# Interface changes in a minibinder against a bacterial HEAT repeat protein

The target was a bacterial HEAT repeat domain-containing protein.

Target sequence: MQELNQSLGARRDLWHKDYIKAAQNNISVTDLKKLASHNHYRVRARVAEHPHTPIQVLYNLALDPHFEVRSALVARDCIPAVIFELLLADECPEVRYELAENPFLELNRLLRLTEDINPYVSERAWRTLNTISHRRKNTVSVAKSVVADKKCMPVNNCSPEEDALKAETAITRKLLAS

Starting binder sequence: SKEEQALERIGIIATLLRQTSTFVTEAYAAGDDKEFDKWLREEKGLAKMKIKLVLQFRRDQQQ

This is the structural model for those sequences.
């Protein structure tokens, strides 16, 4: 028993305790911020994966010099838009390839990856799109019953693209009603 | 099979576009504004890609 415990302890690097701490669901935001600057990239990557890591910290981790830290952001269930733009422009094609693998990625984000300069990334995105089309063919689509039509108020922070989309939405609704 | 790949990609986009158009119609009928806006954004992106792919295919056929 002692020799087994000593063997496990002898395999632990100095960073191993901090790695385990970064995995705790109840870790404080203060500690997450501290560990995001850790010397060992695996600790920083674990912070990037943590569901409670604040977006400001995620932004800094998206600029991390180690590609595995940036790649860890791809594993998140929801990738904030500003983080996605950084990952799409990532210099490392492996990071972009991991985005292209995700069949749950917003489809317009996946369409942008089909135009990636790296042919392995773009081909992967096409295969993912094909997978999505086949899954949808076998799935019954059910419209959700939520009355929220005019909750889409004019948004002062809307980009020109969002404004154009909202105008097209109104036109399309008129066409469908006729 | 560059021609075959181009046609396959156009086919993928056309299929997705038809599926998305169905989702737009269903969301409109249900009065689901958030779903309607989501599917309409997707439809716009797919339509743009289809036009781009068709134009690229035509350019490649003229070589």
């Amino acid at each position: 028993m002692q020799e087994l415990n000593q063997s496990l302890g002898a395999r632990r690097d100095l960073w191993h305790k901090d790695y385990i701490k970064a995995a705790q669901n109840n870790i404080s935001v203060t500690d997450l911020k501290k560990l995001a600057s850790h010397n060992h990239y695996r600790v920083r990557a674990r912070v990037a994966e943590h569901p409670h890591t604040p977006i400001q910290v995620l932004y800094n981790l998206a600029l991390d010099p180690h590609f595995e830290v940036r790649s860890a952001l791809v594993a998140r269930d929801c990738i904030p838009a500003v983080i996605f733009e950084l990952l799409l422009a990532d210099e490392c094609p492996e990071v972009r390839y991991e985005l292209a693998e995700n069949p749950f990625l917003e489809l317009n984000r996946l369409l942008r990856l089909t135009e990636d300069i790296n042919p392995y990334v773009s081909e992967r995105a096409w295969r993912t799109l094909n997978t999505i089309s086949h899954r949808r063919k076998n799935t019954v689509s059910v419209a959700k019953s939520v009355v929220a039509d005019k909750k889409c108020m004019p948004v002062n922070n809307c980009s020109p693209e969002e404004d154009a989309l909202k105008a097209e939405t109104a036109i399309t609704r008129k066409l469908l009603a006729s | 099979s560059k021609e075959e790949q181009a046609l396959e990609r156009i086919g993928i986009i056309a299929t997705l576009l038809r599926q998305t158009s169905t989702f737009v119609t269903e969301a409109y009928a249900a009065g689901d504004d958030k779903e309607f806006d989501k599917w309409l954004r997707e439809e716009k992106g797919l339509a743009k890609m289809k036009i781009k792919l068709v134009l690229q295919f035509r350019r490649d056929q003229q070589q």

All structures, and all gains, losses and unchanged outcomes, were computed rather than measured.

## Contacts around target Leu107, Leu111 and Ser133

The first variant combined the binder changes L16R and K44E, and predicted affinity fell sharply from that of the starting design, which remained the current lead. In helix 1, binder Leu16 had rested against target Leu107, Leu129 and Ser133, a largely nonpolar site probably ill suited to arginine's charge. Binder Lys44 in helix 2 had only grazed target Glu168. The variant could not be placed reliably on the target.

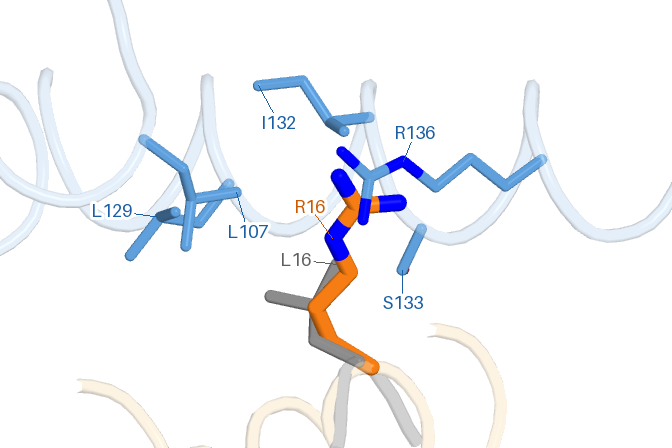
L16R overlaid on the earlier pose near target Leu107, Leu129 and Ser133, with the old side chain in gray, the new in orange and target residues in blue. Each close-up shows one of several predicted models, with close polar atoms joined by dashes; the description keeps to bonds found in a majority of the models.

M49D, in helix 2, was predicted to destabilize the complex severely. Binder Met49 had lain against target Leu111 and Glu115. No dependable pose emerged, but aspartate would plausibly cover the leucine poorly and repel the glutamate.

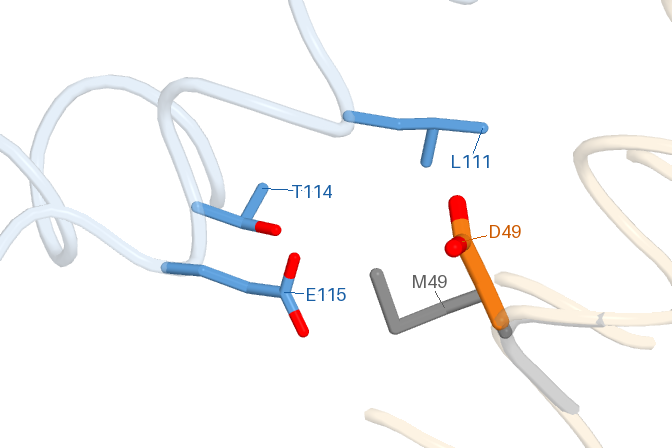
M49D overlaid on the earlier pose, with target Leu111, Thr114 and Glu115.

With I13K, Q19M, F36D and K52L, predicted binding was much weaker. Binder Ile13 had contacted target Trp126, and binder Phe36 had met target Thr169 and Arg173; both nonpolar side chains became charged. Binder Gln19 had hydrogen-bonded to the backbone of target Ser133, and binder Lys52 had formed a salt bridge with target Glu115; both lost their polar groups. The new arrangement was uncertain, and no single change could be blamed.

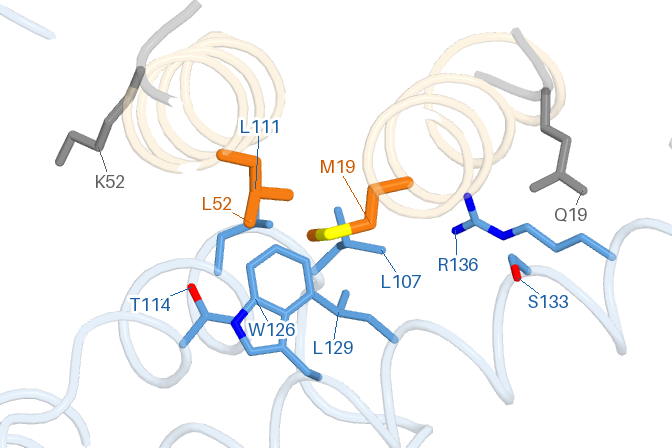
Q19M and K52L overlaid on the earlier pose, with target residues including Leu111, Trp126, Ser133 and Arg136.

## The interface margins and the face of helix 1

K44E alone was predicted to diminish binding. The glancing contact of binder Lys44 with target Glu168 disappeared, and the binder shifted, possibly through repulsion between the glutamates. The loss was smaller than when L16R accompanied it, suggesting that the arginine had carried its own cost.

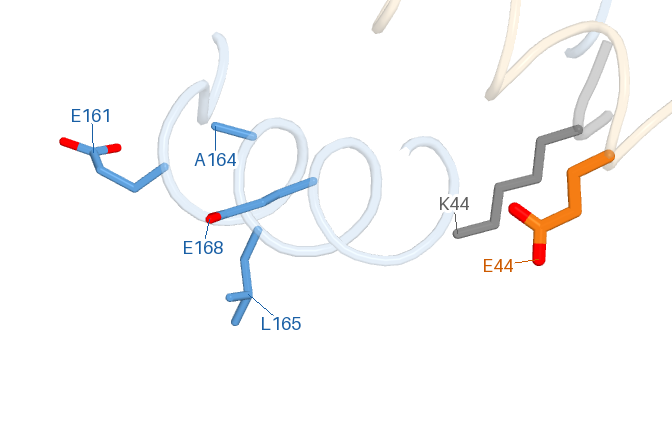
K44E with target Glu161, Ala164, Leu165 and Glu168.

Q5L and T25E were made together in helix 1, and predicted affinity rose, making this variant the current lead. Binder Gln5 had brushed target Glu123, whereas Leu5 had no lasting partner, nor did binder position 25 before or after. The pose moved, but the direct contacts did not explain the gain.

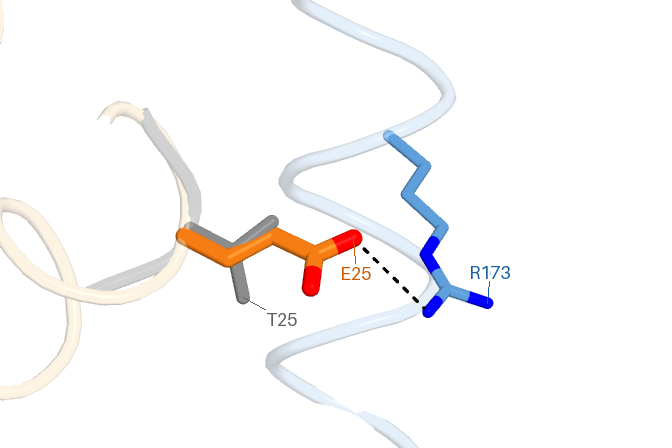
T25E near target Arg173, with the old binder overlaid on the new pose.

The variant adding R9W, T15I, F23Y and E25Q was expected to be a far weaker binder. In the current lead, binder Arg9 lay against target Trp126, binder Thr15 skimmed target Ser133, and binder Phe23 met target Arg136 and Val140. Binder Glu25 had no regular partner. Enlarging the contacting side chains may have crowded this face, although no reliable pose was available to confirm it.

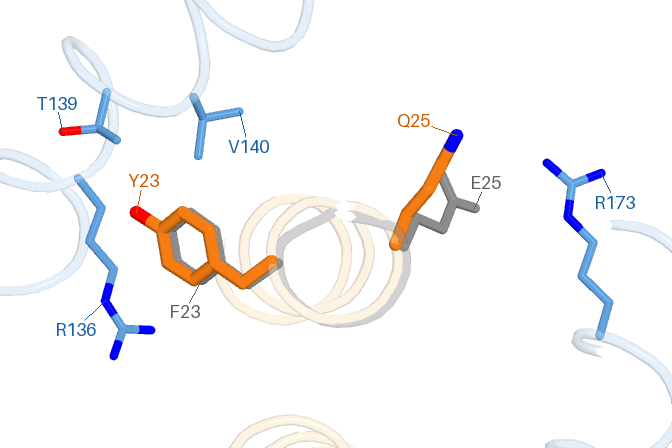
E25Q and F23Y overlaid on the earlier pose, with target Arg136, Thr139, Val140 and Arg173.

Predicted binding was weaker with K38F, in helix 2. Binder Lys38 had made no persistent contact, whereas Phe38 settled against target Glu106 in a shifted pose. Binder Glu42 gained hydrogen bonds to the backbone of target Leu107 and Asn108, but lost its salt bridge with target Arg136 and approached the like-charged Glu106. Binder Gln19 and Leu46 also parted from target Val140 and Leu107, respectively. The rearrangement apparently cost more than the new contacts supplied.

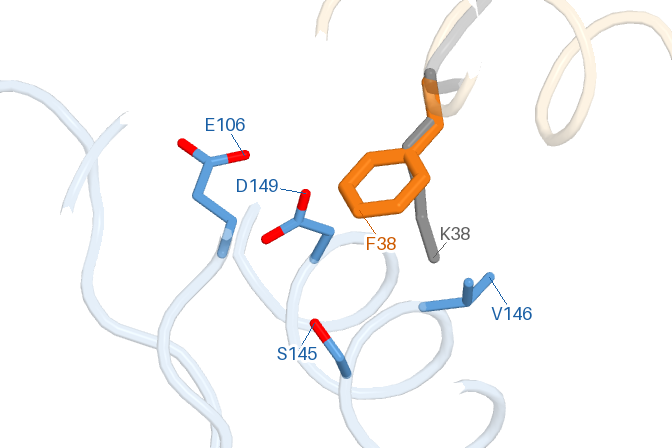
K38F with target Glu106, Ser145, Val146 and Asp149, the old binder overlaid on the new pose.

## Target Leu107, Leu111 and the helix bearing Trp126 and Arg136

Together, R9D, E25D, E42P and L46A were predicted to diminish binding greatly. Binder Arg9 had leaned on target Trp126, binder Glu42 had engaged target Leu107 and Arg136, and binder Leu46 had covered target Leu107 and Leu111; binder Glu25 lacked a partner. The complex could not be modelled with confidence. Shorter side chains probably gave up packing, and proline may also have distorted helix 2.

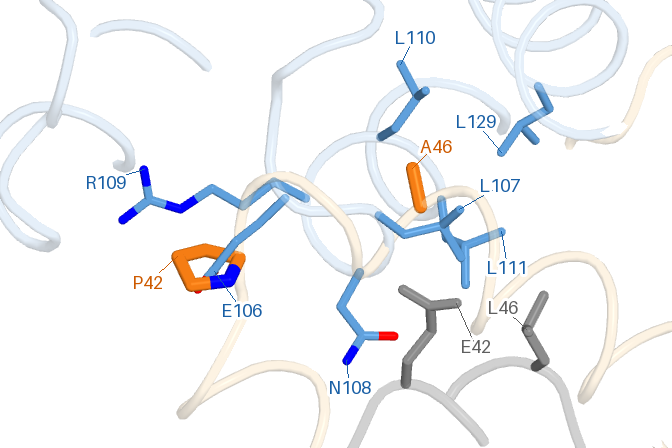
L46A and E42P overlaid on the earlier pose, with target residues including Leu107, Asn108 and Leu111.

Predicted affinity fell steeply with the single change I12S. Binder Ile12 in helix 1 had sat against target Leu129 and Asn130, and the serine variant found no well-defined placement. A polar hydroxyl beside the target leucine may have been unfavorable, particularly if this lead depended on that packing.

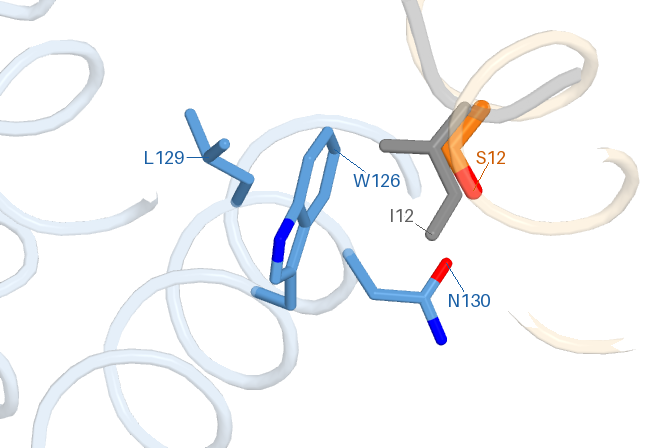
I12S overlaid on the earlier pose, with target Trp126, Leu129 and Asn130.

Pairing Q19N with L46K made predicted binding much weaker. Binder Gln19 had reached the backbone of target Ser133 while lying along target Arg136 and Val140, and asparagine might have been too short to do so. Lysine in place of binder Leu46 would bring a charge to target Leu107 and Leu111. With the pose unresolved, either change could have been responsible.

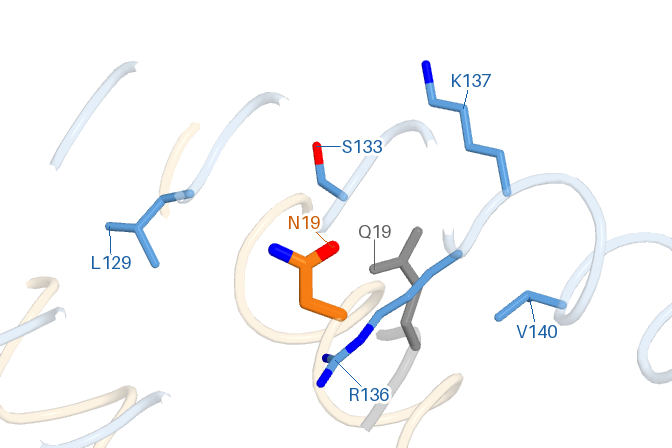
Q19N overlaid on the earlier pose, with target residues including Ser133, Arg136 and Val140.

The combination of R9K, Q19S, E42D and M49H was predicted to destabilize the complex greatly, and gave no trustworthy pose. Binder positions 9 and 42, previously against target Trp126 and Arg136 respectively, kept their charges. Serine at binder position 19 probably could not reach target Ser133, and histidine at 49 offered target Leu111 a more polar, less flexible partner. The individual effects were not separated.

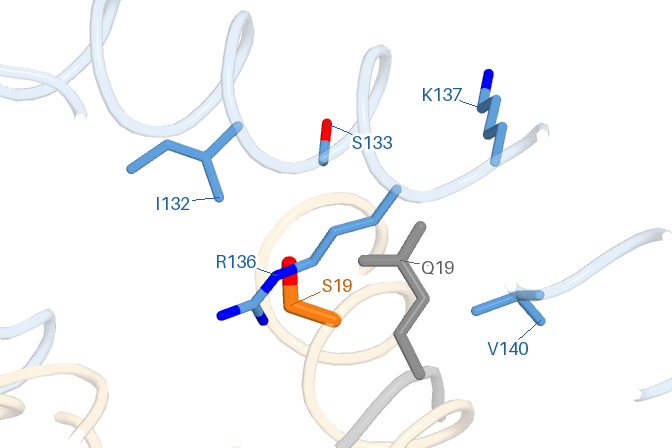
Q19S overlaid on the earlier pose, with target residues including Ile132, Ser133 and Arg136.

## The surfaces near target Asn108, Ala143 and Arg173

E26V, A29L, K38F and R41D were jointly predicted to boost binding, and this variant became the current lead. Binder Val26 packed against target Ala143, which Glu26 had hardly reached, and binder Leu29 met target Val147 and Lys150, where alanine had made no lasting contact. Binder Asp41 kept the backbone hydrogen bond that Arg41 had made with target Asn108 and added a further hydrogen bond to it.

As the pose shifted, binder Phe38 found target Arg173, binder Thr22 reached target Ala143, and binder Phe23 gained target Thr139 and Ala143. Broader nonpolar packing along helix 1 was a plausible source of the gain, although no change could be credited alone.

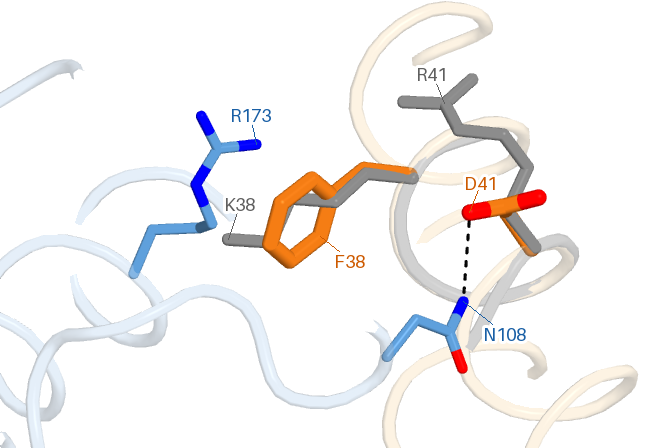
R41D and K38F with target Asn108 and Arg173, the old binder overlaid on the new pose.

With L40K in helix 2, the design was expected to be a stronger binder, and it became the current lead. Binder Leu40 had contacted target Thr169 and Thr172 in the starting design, but by this stage had no stable partner, and Lys40 had none either. Lysine may have suited a solvent-facing position better, but the contacts offered no explanation.

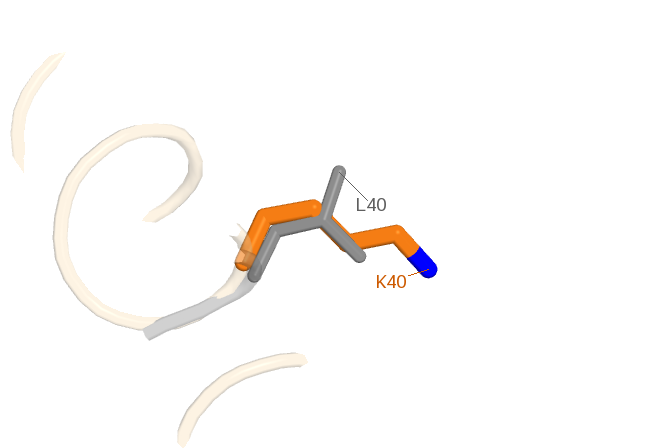
L40K, with no target residue near enough to be drawn.

The reversion F38K left predicted affinity about the same and was not carried forward. Binder position 38 and binder Trp39 both lost contact with target Arg173, and binder Phe23 withdrew from target Thr172 and Leu176. These contacts appeared dispensable, suggesting that Phe38 had not been the main source of the gain it accompanied.

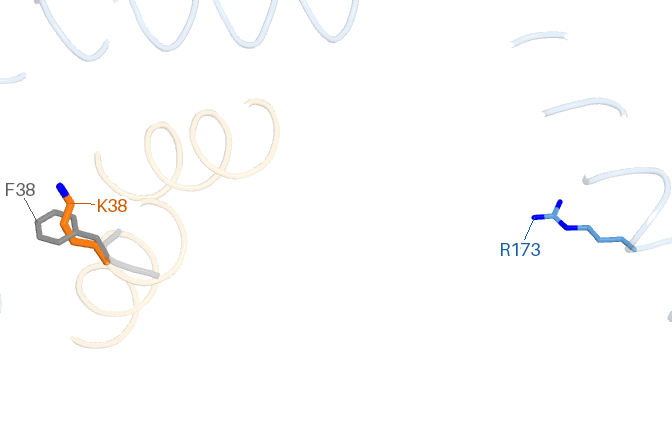
F38K with target Arg173.

## Helix 1 contacts near target Leu129 and Leu165

Predicted binding was essentially unchanged by I12A with D41Q, so the current lead was retained. Binder Ala12 only grazed target Asn130, where isoleucine had packed against both it and target Leu129. Binder Gln41 kept just the backbone hydrogen bond to target Asn108, and binder Leu16 lost target Leu107 and Ile132. Given the result for I12S, polarity may have mattered more than size at position 12. Alternatively, the broader interface of this lead, or D41Q, may have compensated.

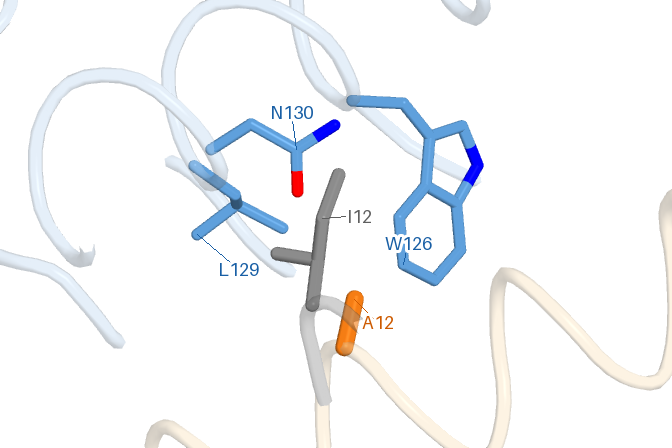
I12A with target Trp126, Leu129 and Asn130.

A variant carrying R9K, A30Q, F38L and E42D was expected to bind about as well as the current lead and was not adopted. Binder Lys9 preserved the contact with target Trp126. Binder Gln30 lost alanine's contacts with target Leu165 and Lys166, and binder Leu38 did not hold target Arg173. Binder Asp42 stayed against target Leu107 but lacked the salt bridge to target Arg136.

Elsewhere, binder Leu16 exchanged target Leu107 for Arg136, while binder Phe23 and Trp39 lost target Thr172 and Arg173, respectively. Tolerance of R9K and E42D here pointed toward Q19S or M49H as the cause of the earlier loss, although the backgrounds differed.

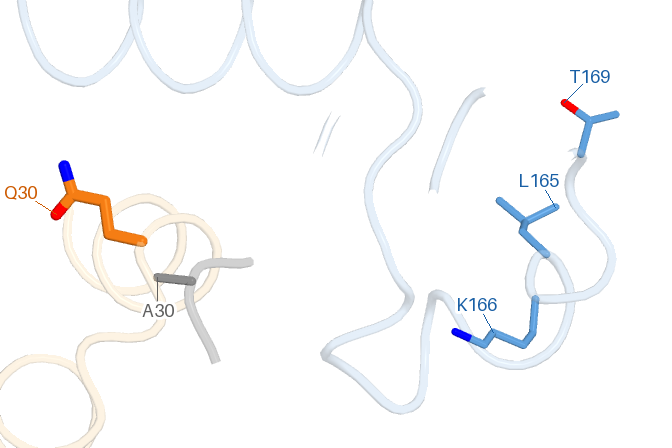
A30Q with target Leu165, Lys166 and Thr169.

## The interface as a whole

The best design was the lead obtained with L40K. It carried Q5L, T25E, E26V, A29L, K38F, L40K and R41D, had a confidently modelled interface, and was predicted to bind far more strongly than the starting design.

Final binder sequence: SKEELALERIGIIATLLRQTSTFVEVAYLAGDDKEFDFWKDEEKGLAKMKIKLVLQFRRDQQQ

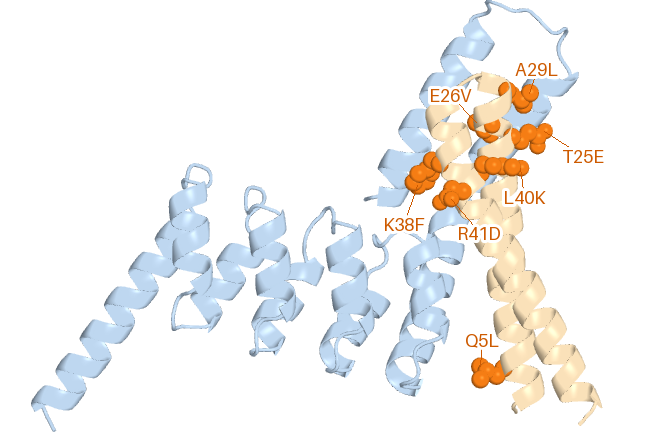
The final complex, with the target in pale blue, the binder in pale orange and side chains that differ from the start as orange spheres.

The predictions favored nonpolar side chains at binder positions 12, 16, 46 and 49, over target Leu107, Leu111 and Leu129, with binder Ile13, Leu53 and a long basic residue at position 9 against target Trp126. They also favored extending the packing along helix 1, where binder Phe23, Val26 and Leu29 covered the target from Arg136 to Lys150. Every lead kept binder Gln19, which reached the backbone of target Ser133. In the final model, binder Asp41 bonded to target Asn108, and binder Glu25, Glu35, Glu42 and Lys52 paired with target Lys151, Arg173, Arg136 and Glu115, respectively, although the Glu42 bridge appeared dispensable. Binder positions 30, 38 and 41 tolerated the substitutions tried in that design.

The clearest changes to avoid, each predicted to weaken binding on its own, were serine at binder position 12, aspartate at 49 and glutamate at 44; the effect of phenylalanine at 38 depended on the background. On the less direct evidence of combined changes, the predictions also disfavored charges at binder positions 13, 16 and 46, replacement of Gln19, and proline within helix 2.